# Reading a Nanobody Interface on Acyl Carrier Protein

## The acidic, helical face of the target

The nanobody covers a helical face of an acyl carrier protein from Lachnospiraceae, a member of the small protein family that carries growing acyl chains during fatty acid synthesis. This face is rich in acidic side chains, with nonpolar patches between them. All structures and binding effects here are computed from models; none has been tested in the laboratory.

Target, acyl carrier protein: MLDEFKKLMKEQYDIDNIELSSNFKTDFDLSSFDFIELICLVEERYGIEMDEDDYKSLNTVEDMITYIQEKIV

Starting binder, a nanobody: QVQLQESGGGLVQAGGSLRLSCAASGRTDDDYLFGWFRQAPGKEREFVAAIRFTRGTTKYVDSVKGRFTISRDNSKNTVYLEMNSLKPEDTAVYYCGARRLPLGSRKRPERDNYWGQGTQVTVSS

Predicted complex (target, then binder):
């Protein structure tokens, strides 16, 4: 899962230094619009639907990965 | 080279309705993510709603769910925000934003974000 997510981030945003603790806004400088785009790409890649309560609380890479793993089980 | 023009803002009483329009020109056949954002005085710009233009998939902030509807008209290259049951806390300058949505590639990141000039929405109690 993490390796697949790292590929997505490298392909879309050219981001290489990804840790589970990395914060989307502060460590990657993603704007709110960038983050909504990322949500759309994740939904497409993994075939899931993310509601607002979930993605507004996904602050770190670990938060995102954990959410994705729970949804595809 | 996408240009965005907002219209439809104004003054309305609480409980009233407004329809904002965002006319896009220069758009190619690429998929775009359109969004409405708003900024109240002294606050940061916040996400309101978004639509993937080709698929019609929508996203909303919880505070507007059930009251606001984002939609599109492909024949006019226009995105709408229908705002119903307006509250004084909805008062803000509303901005239309657009970005190209390149799945699986970052070859054109620098041309992805386009913004309109903003339109004022004021909801009186």
């Amino acid at each position: 899962m993490l390796d697949e997510f790292k590929k997505l981030m490298k392909e879309q945003y050219d981001i290489d230094n990804i840790e589970l603790s990395s914060n989307f806004k502060t460590d990657f400088d993603l704007s709110s619009f960038d983050f909504i785009e990322l949500i759309c790409l994740v939904e497409e890649r993994y075939g899931i639907e993310m509601d607002e309560d979930d993605y507004k609380s996904l602050n770190t890479v670990e938060d995102m990965i954990t959410y994705i793993q729970e949804k595809i089980v | 080279q996408v240009q965005l023009q907002e219209s439809g803002g104004g003054l309305v009483q609480a409980g009233g309705s407004l329809r904002l329009s965002c006319a896009a020109s220069g758009r190619t056949d690429d998929d775009y993510l359109f969004g409405w954002f708003r900024q109240a005085p002294g606050k940061e710009r916040e996400f309101v709603a978004a639509i993937r233009f080709t698929r019609g998939t929508t996203k909303y902030v919880d505070s507007v769910k059930g009251r606001f509807t984002i939609s599109r008209d492909n024949s006019k290259n226009t995105v709408y925000l229908e705002m119903n049951s307006l509250k004084p806390e909805d008062t803000a300058v509303y901005y239309c934003g657009a970005r190209r949505l390149p799945l699986g590639s970052r070859k054109r990141p620098e041309r992805d974000n386009y913004w309109g000039q903003g339109t004022q929405v004021t909801v009186s109690s």

On the target, Phe33, Ile36 and Leu41 offer nonpolar surface, while Asp34, Glu37, Glu43 and Glu44 supply negative charge. In the starting model, the binder's Leu33 in CDR1 sits against the target's Phe33, Ile36 and Glu37. Binder residues Arg52, Arg55 and Lys59 in CDR2 pair with Glu44 or Glu43, and Arg99 in CDR3 pairs with Asp34 and Glu37. This binder is the first parent sequence.

## CDR3 across Glu37 and Gln12

The first variant combines Leu101Ile + Pro102Asn + Arg106Glu, all in CDR3. Its predicted binding outcome, against the parent sequence, is a wash. Leu101 rests on the target's Glu37; Ile101 makes only slight contact with Gln12, Glu37 and Leu41. Asn102 gains a backbone hydrogen bond to Gln12, while position 106 loses a faint touch on Glu11. These small changes may offset one another. The parent stays unchanged.

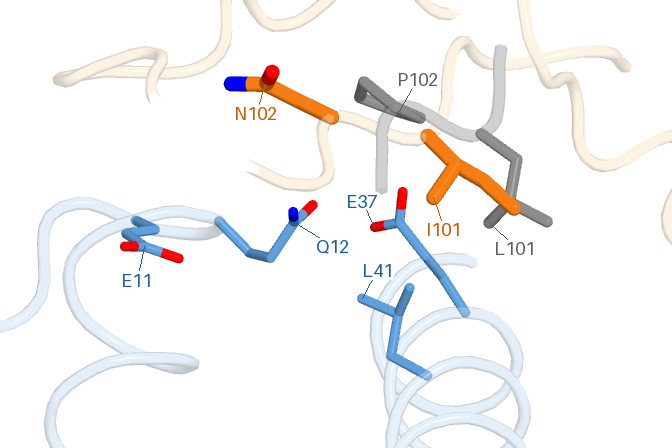
Leu101Ile and Pro102Asn near target residues Glu11, Gln12, Glu37 and Leu41, with old side chains gray, new ones orange and the target's blue. Here and below, any dashes link polar atoms that lie close in one sampled model; the discussion ignores those that don't recur across predictions.

Next come Ala50Val in CDR2 and Arg99Lys in CDR3. The modeled complex appears as stable as with the parent sequence, which is kept. Val50 now packs against the target's Ile36, but the binder's Leu33 loses its contact there. Lys99 keeps the salt bridges to Asp34 and Glu37, plausibly because the mutation preserves positive charge.

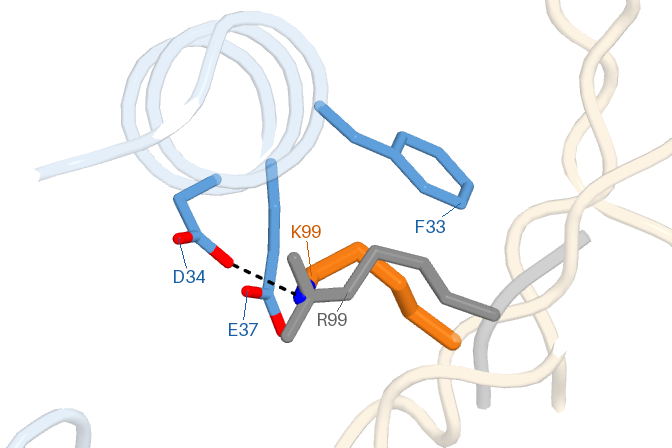
Arg99Lys beside target residues Phe33, Asp34 and Glu37.

Arg99Met tests the same position alone. In silico, it should lower affinity for the target, so Arg99 remains. The parent's arginine lies against Phe33 and pairs with Asp34 and Glu37; the methionine's placement is too uncertain to read contacts from. A likely reason for the loss is charge, since methionine cannot form either salt bridge.

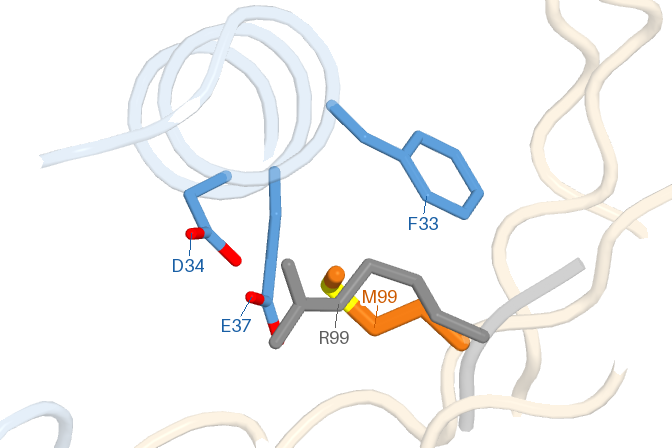
Arg99Met beside target residues Phe33, Asp34 and Glu37.

Leu101Met is another single mutation. It is predicted to make the binder bind the target better, and it enters the parent sequence. Leu101 packs on Glu37 alone, whereas Met101 also covers the target's Leu41. Methionine's longer nonpolar side chain probably explains the added reach. Nearby, Pro102 also settles against Leu41, and Arg55 against Glu44.

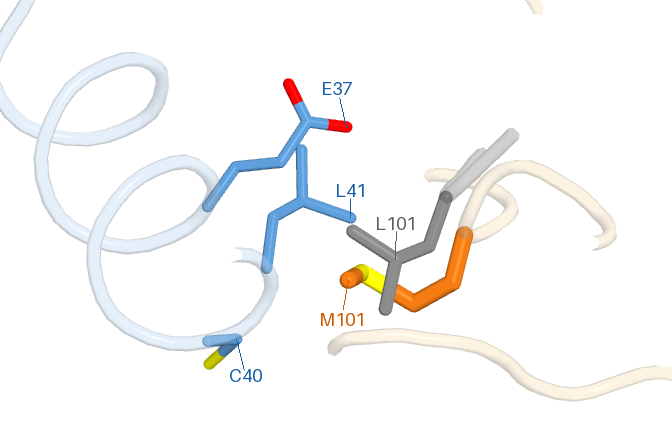
Leu101Met beside target residues Glu37, Cys40 and Leu41.

Pro102Tyr + Leu103Phe changes the next two residues. Compared with the parent sequence, the predicted binding outcome is a gain, and both mutations are carried forward. Tyr102 forms a backbone hydrogen bond to Gln12, replacing proline's packing on Gln12 and Leu41. Leu103 has no steady target contact, but Phe103 packs on Leu41 and Glu44, perhaps because its aromatic ring is larger. The pair shares the credit.

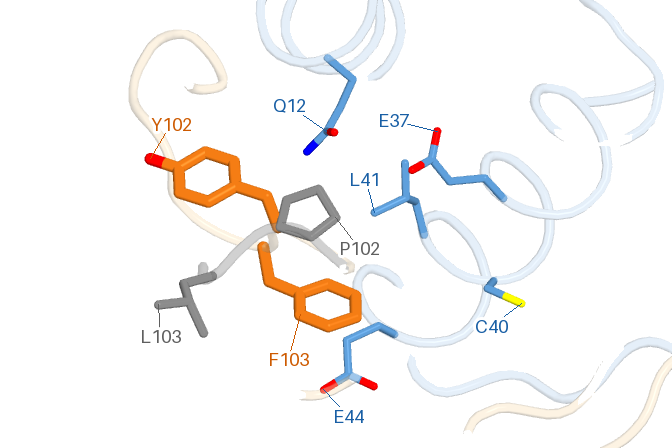
Pro102Tyr and Leu103Phe near target residues Gln12, Glu37, Cys40, Leu41 and Glu44.

## CDR2 and CDR1 beside the nonpolar patch

Arg52Thr + Met101Ala + Tyr102His spans CDR2 and CDR3. The modeled complex appears far less stable than with the parent sequence, which is retained. In the parent, Arg52 packs on Cys40 and pairs with Glu44, Met101 covers Glu37, Cys40 and Leu41, and Tyr102 has its backbone bond to Gln12. None of the replacements has a trustworthy placement. Alanine's small size may contribute at position 101, but the three effects cannot be separated.

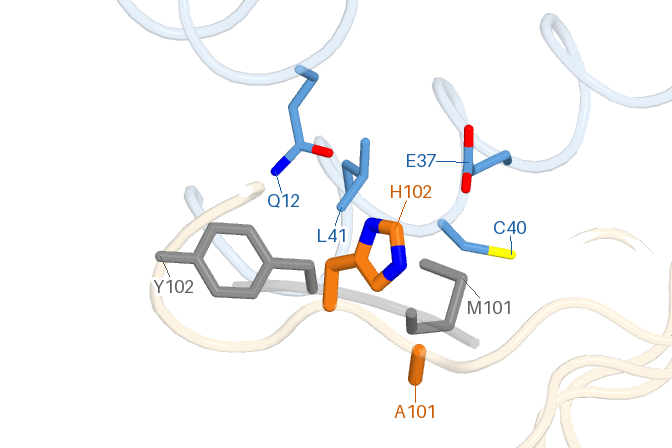
Tyr102His and Met101Ala, laid onto the earlier design's pose, near target residues Gln12, Glu37, Cys40 and Leu41.

Leu33Met in CDR1 joins Lys59Val in CDR2. In silico, the pair should lower affinity for the target by a large margin, and neither is kept. Met33 retains the contacts of Leu33 with Phe33, Ile36 and Glu37. Val59 still packs on the target's Ile36 and Tyr55, but loses lysine's salt bridge to Glu43 and hydrogen bond to the backbone of Met50. Losing that charged, polar group is the likelier problem, though the mutations were not tested apart.

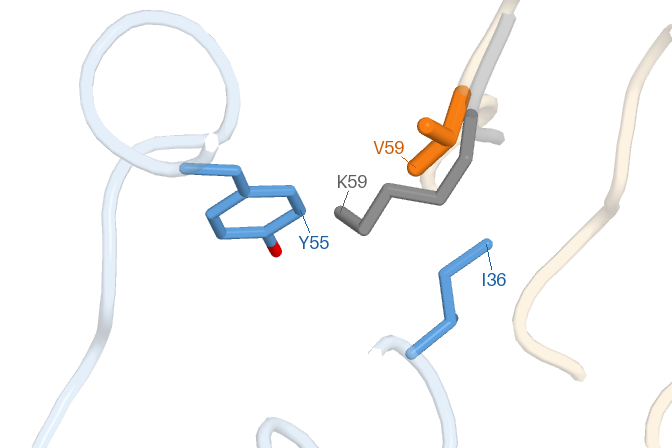
Lys59Val beside target residues Ile36 and Tyr55, with the old binder laid onto the new pose.

## The arginine-rich stretch of CDR3

The next variant is Phe103Trp + Arg111Gly. It is predicted to make the binder bind the target worse, so the parent sequence stands. Trp103 shifts from Leu41 and Glu44 toward Leu8, Gln12 and Leu41. Arg111 had paired with Glu37, packed on Tyr13 and bonded to the backbone of Gln12; Gly111 touches nothing steadily. Glycine's missing side chain plausibly accounts for part of the loss, though the tryptophan may share in it.

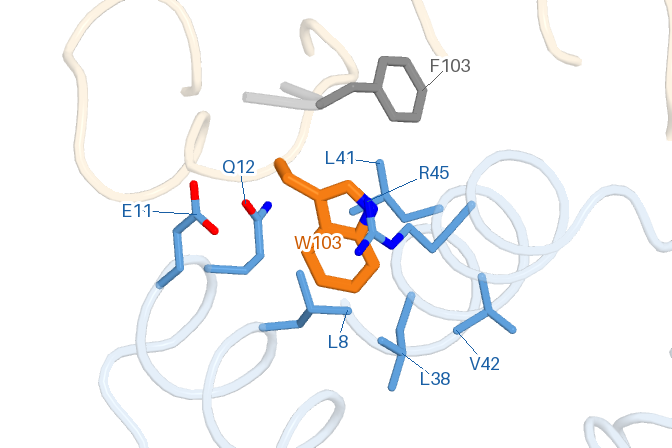
Phe103Trp near target residues Leu8, Glu11, Gln12, Leu38, Leu41, Val42 and Arg45.

Ala98Trp + Phe103Trp + Arg108Trp places three tryptophans in CDR3. Against the parent sequence, the predicted binding outcome is a large loss, and none is kept. Trp98 only grazes the target's Phe33, as alanine did, and Trp103 loses Glu44. Arg108 gives up its salt bridge to Glu37 and its hydrogen bonds with Glu11 and Gln12. Replacing positive charge there is a probable contributor, not a proven sole cause.

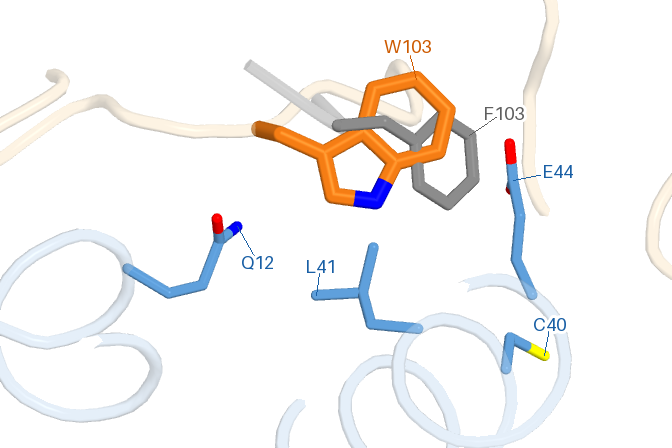
Phe103Trp near target residues Gln12, Cys40, Leu41 and Glu44.

Ser105Arg + Lys107Arg + Asn113Asp follows. The modeled complex appears more stable than with the parent sequence, and all three mutations are carried forward. Arg105 forms a salt bridge with Glu4, despite lying close to the target's like-charged Arg45. Arg107 pairs with Asp14 but sits near Lys10, and Asp113 lightly touches Phe33. The new positive-to-negative pairings may help, although no single mutation can claim the gain.

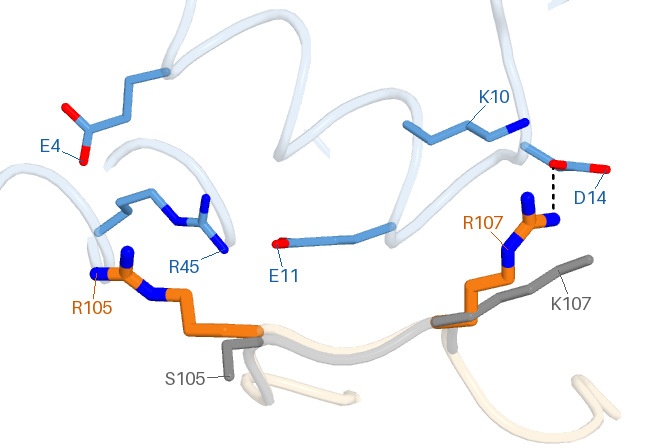
Ser105Arg and Lys107Arg near target residues Glu4, Lys10, Glu11, Asp14 and Arg45.

## CDR2 and the middle of CDR3

Thr54Ser in CDR2 is paired with Arg100Glu in CDR3. In silico, this variant should lower affinity for the target, and the parent sequence is kept. Position 54 has no steady target contact before or after, and position 100 merely grazes Glu37 in both models. Elsewhere, Arg52 and Lys59 lose packing on Cys40, and Arg108 loses a hydrogen bond to Gln12. The contacts at the mutated sites do not explain the result.

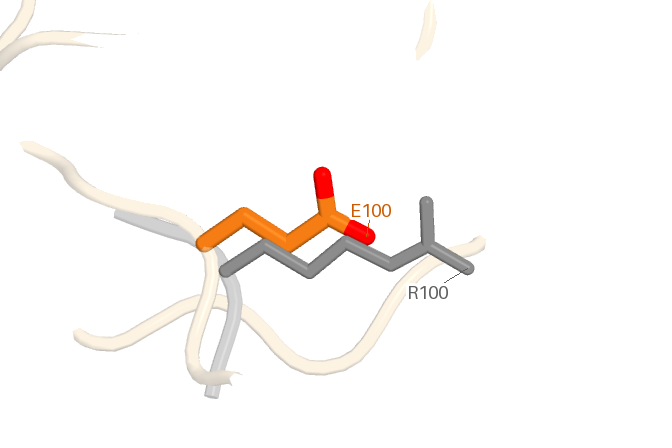
Arg100Glu, with no target residue close enough to be drawn.

Leu33Val + Phe103Leu trims two nonpolar side chains. It is predicted to make the binder bind the target much worse, so neither is carried forward. Val33 keeps Phe33 but loses Ile36 and Glu37, while Leu103 keeps Glu44 but loses Leu41. Smaller side chains probably cover less of the nonpolar surface; the two contributions remain unseparated.

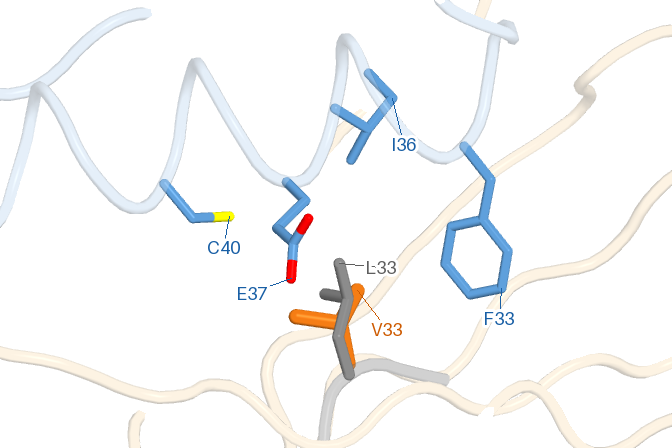
Leu33Val near target residues Phe33, Ile36, Glu37 and Cys40.

Tyr102Ile + Arg105Leu returns to CDR3. The predicted binding outcome, relative to the parent sequence, is a loss, and both mutations are dropped. Ile102 loses the backbone hydrogen bond to Gln12. Leu105 gives up the salt bridge to Glu4 and only brushes Glu11 and Gln12. Loss of positive charge at position 105 is one plausible reason.

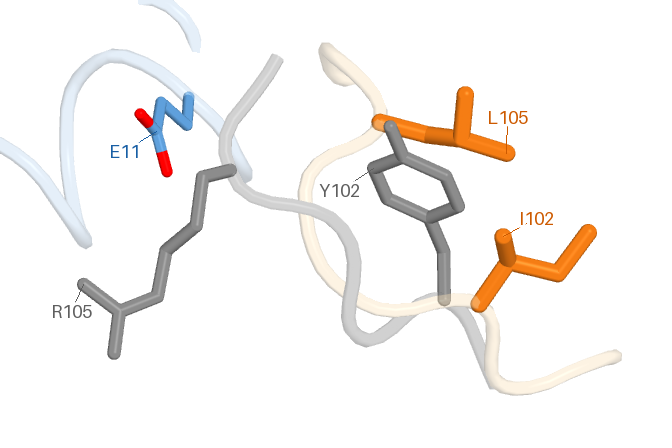
Arg105Leu and Tyr102Ile near target residue Glu11, with the old binder laid onto the new pose.

Arg52Ile + Arg100Glu changes CDR2 and CDR3 together. The modeled complex appears more stable than with the parent sequence, and both mutations are kept. Ile52 retains packing on Cys40 without arginine's salt bridge to Glu44, while Glu100 still only grazes Glu37. Arg105 now makes a backbone hydrogen bond to Gln12, and Arg106 packs on Glu11, though Arg107 loses its pairing with Asp14. Isoleucine's nonpolar character may suit Cys40, but the pair is not resolved.

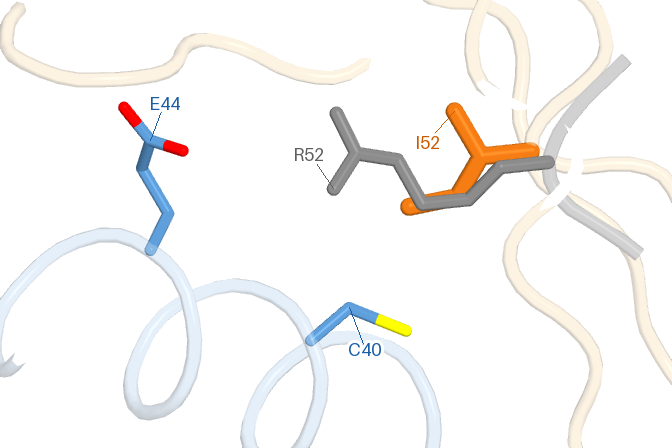
Arg52Ile beside target residues Cys40 and Glu44.

## The edges of CDR3

Arg105Gly stands alone. In silico, it should lower affinity for the target, so Arg105 stays. Both residues make the same backbone hydrogen bond to Gln12, so the listed contacts do not explain the loss. Removing a positive charge near an acidic surface is a reasonable but unproven cause.

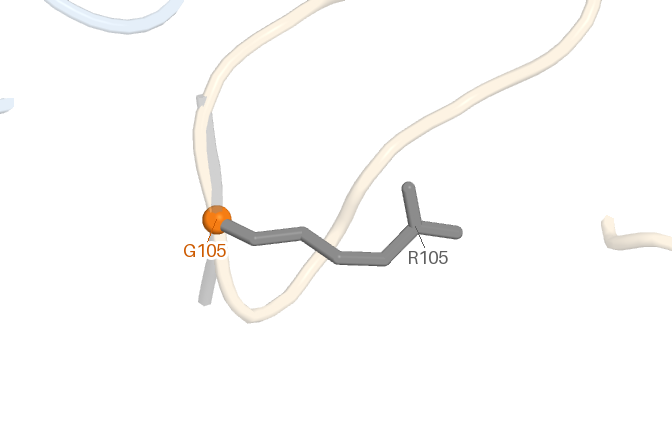
Arg105Gly, with no target residue close enough to be drawn.

Ala98Trp, also alone, sits at the start of CDR3. It is predicted to make the binder bind the target worse, and Ala98 is retained. Both side chains barely meet the target's Phe33, so the much larger tryptophan appears to add bulk without useful packing. Nearby, Lys65 trades a salt bridge with Asp53 for one with Asp51.

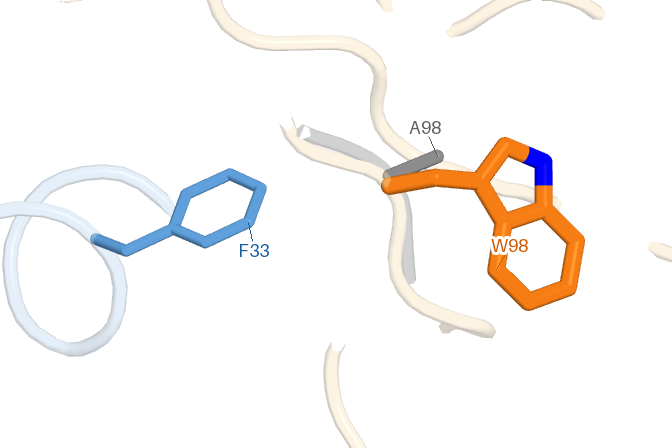
Ala98Trp beside target residue Phe33.

## The complete interface

The overall best design carries Arg52Ile, Arg100Glu, Leu101Met, Pro102Tyr, Leu103Phe, Ser105Arg, Lys107Arg and Asn113Asp. Its predicted improvement over the starting binder is large.

Final binder: QVQLQESGGGLVQAGGSLRLSCAASGRTDDDYLFGWFRQAPGKEREFVAAIIFTRGTTKYVDSVKGRFTISRDNSKNTVYLEMNSLKPEDTAVYYCGAREMYFGRRRRPERDDYWGQGTQVTVSS

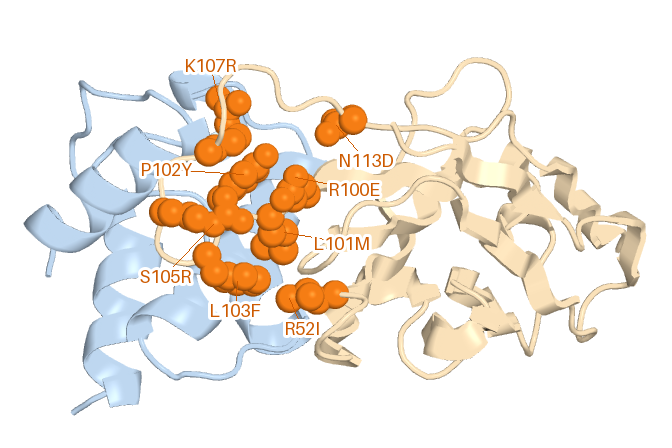
The whole final complex, with the target pale blue, the binder pale orange and the side chains that differ from the start shown as orange spheres.

## What this target wants from a binder

The predictions favor nonpolar side chains of sufficient size over the target's Phe33, Ile36, Cys40 and Leu41. Binder position 101 gives the clearest case: methionine improves on leucine by itself. Leucine at 33 and phenylalanine at 103 also look suitable, but their replacements were tested only in combinations.

Positive charge matters at selected positions. Arg99 faces Asp34 and Glu37; methionine there is predicted to be worse, while lysine appears tolerable alongside Ala50Val. Arg105 is favored over glycine in a direct test, even though its contacts do not fully show why. Lys59, Arg108 and Arg111 also seem worth keeping for their polar and charged contacts, with the caution that their replacements came with other mutations.

Charge is not a universal rule. Isoleucine replaces Arg52 in a favorable pair, and Glu100 appears in both a favorable and an unfavorable one. At position 102, the useful contact is a backbone hydrogen bond to Gln12, so its side chain's role remains unsettled.

The predictions advise against tryptophan at 98, and against assuming that a larger aromatic at 103 will improve on phenylalanine. Best supported is a mixed surface: fitted nonpolar packing, with positive charge where acidic partners are within reach.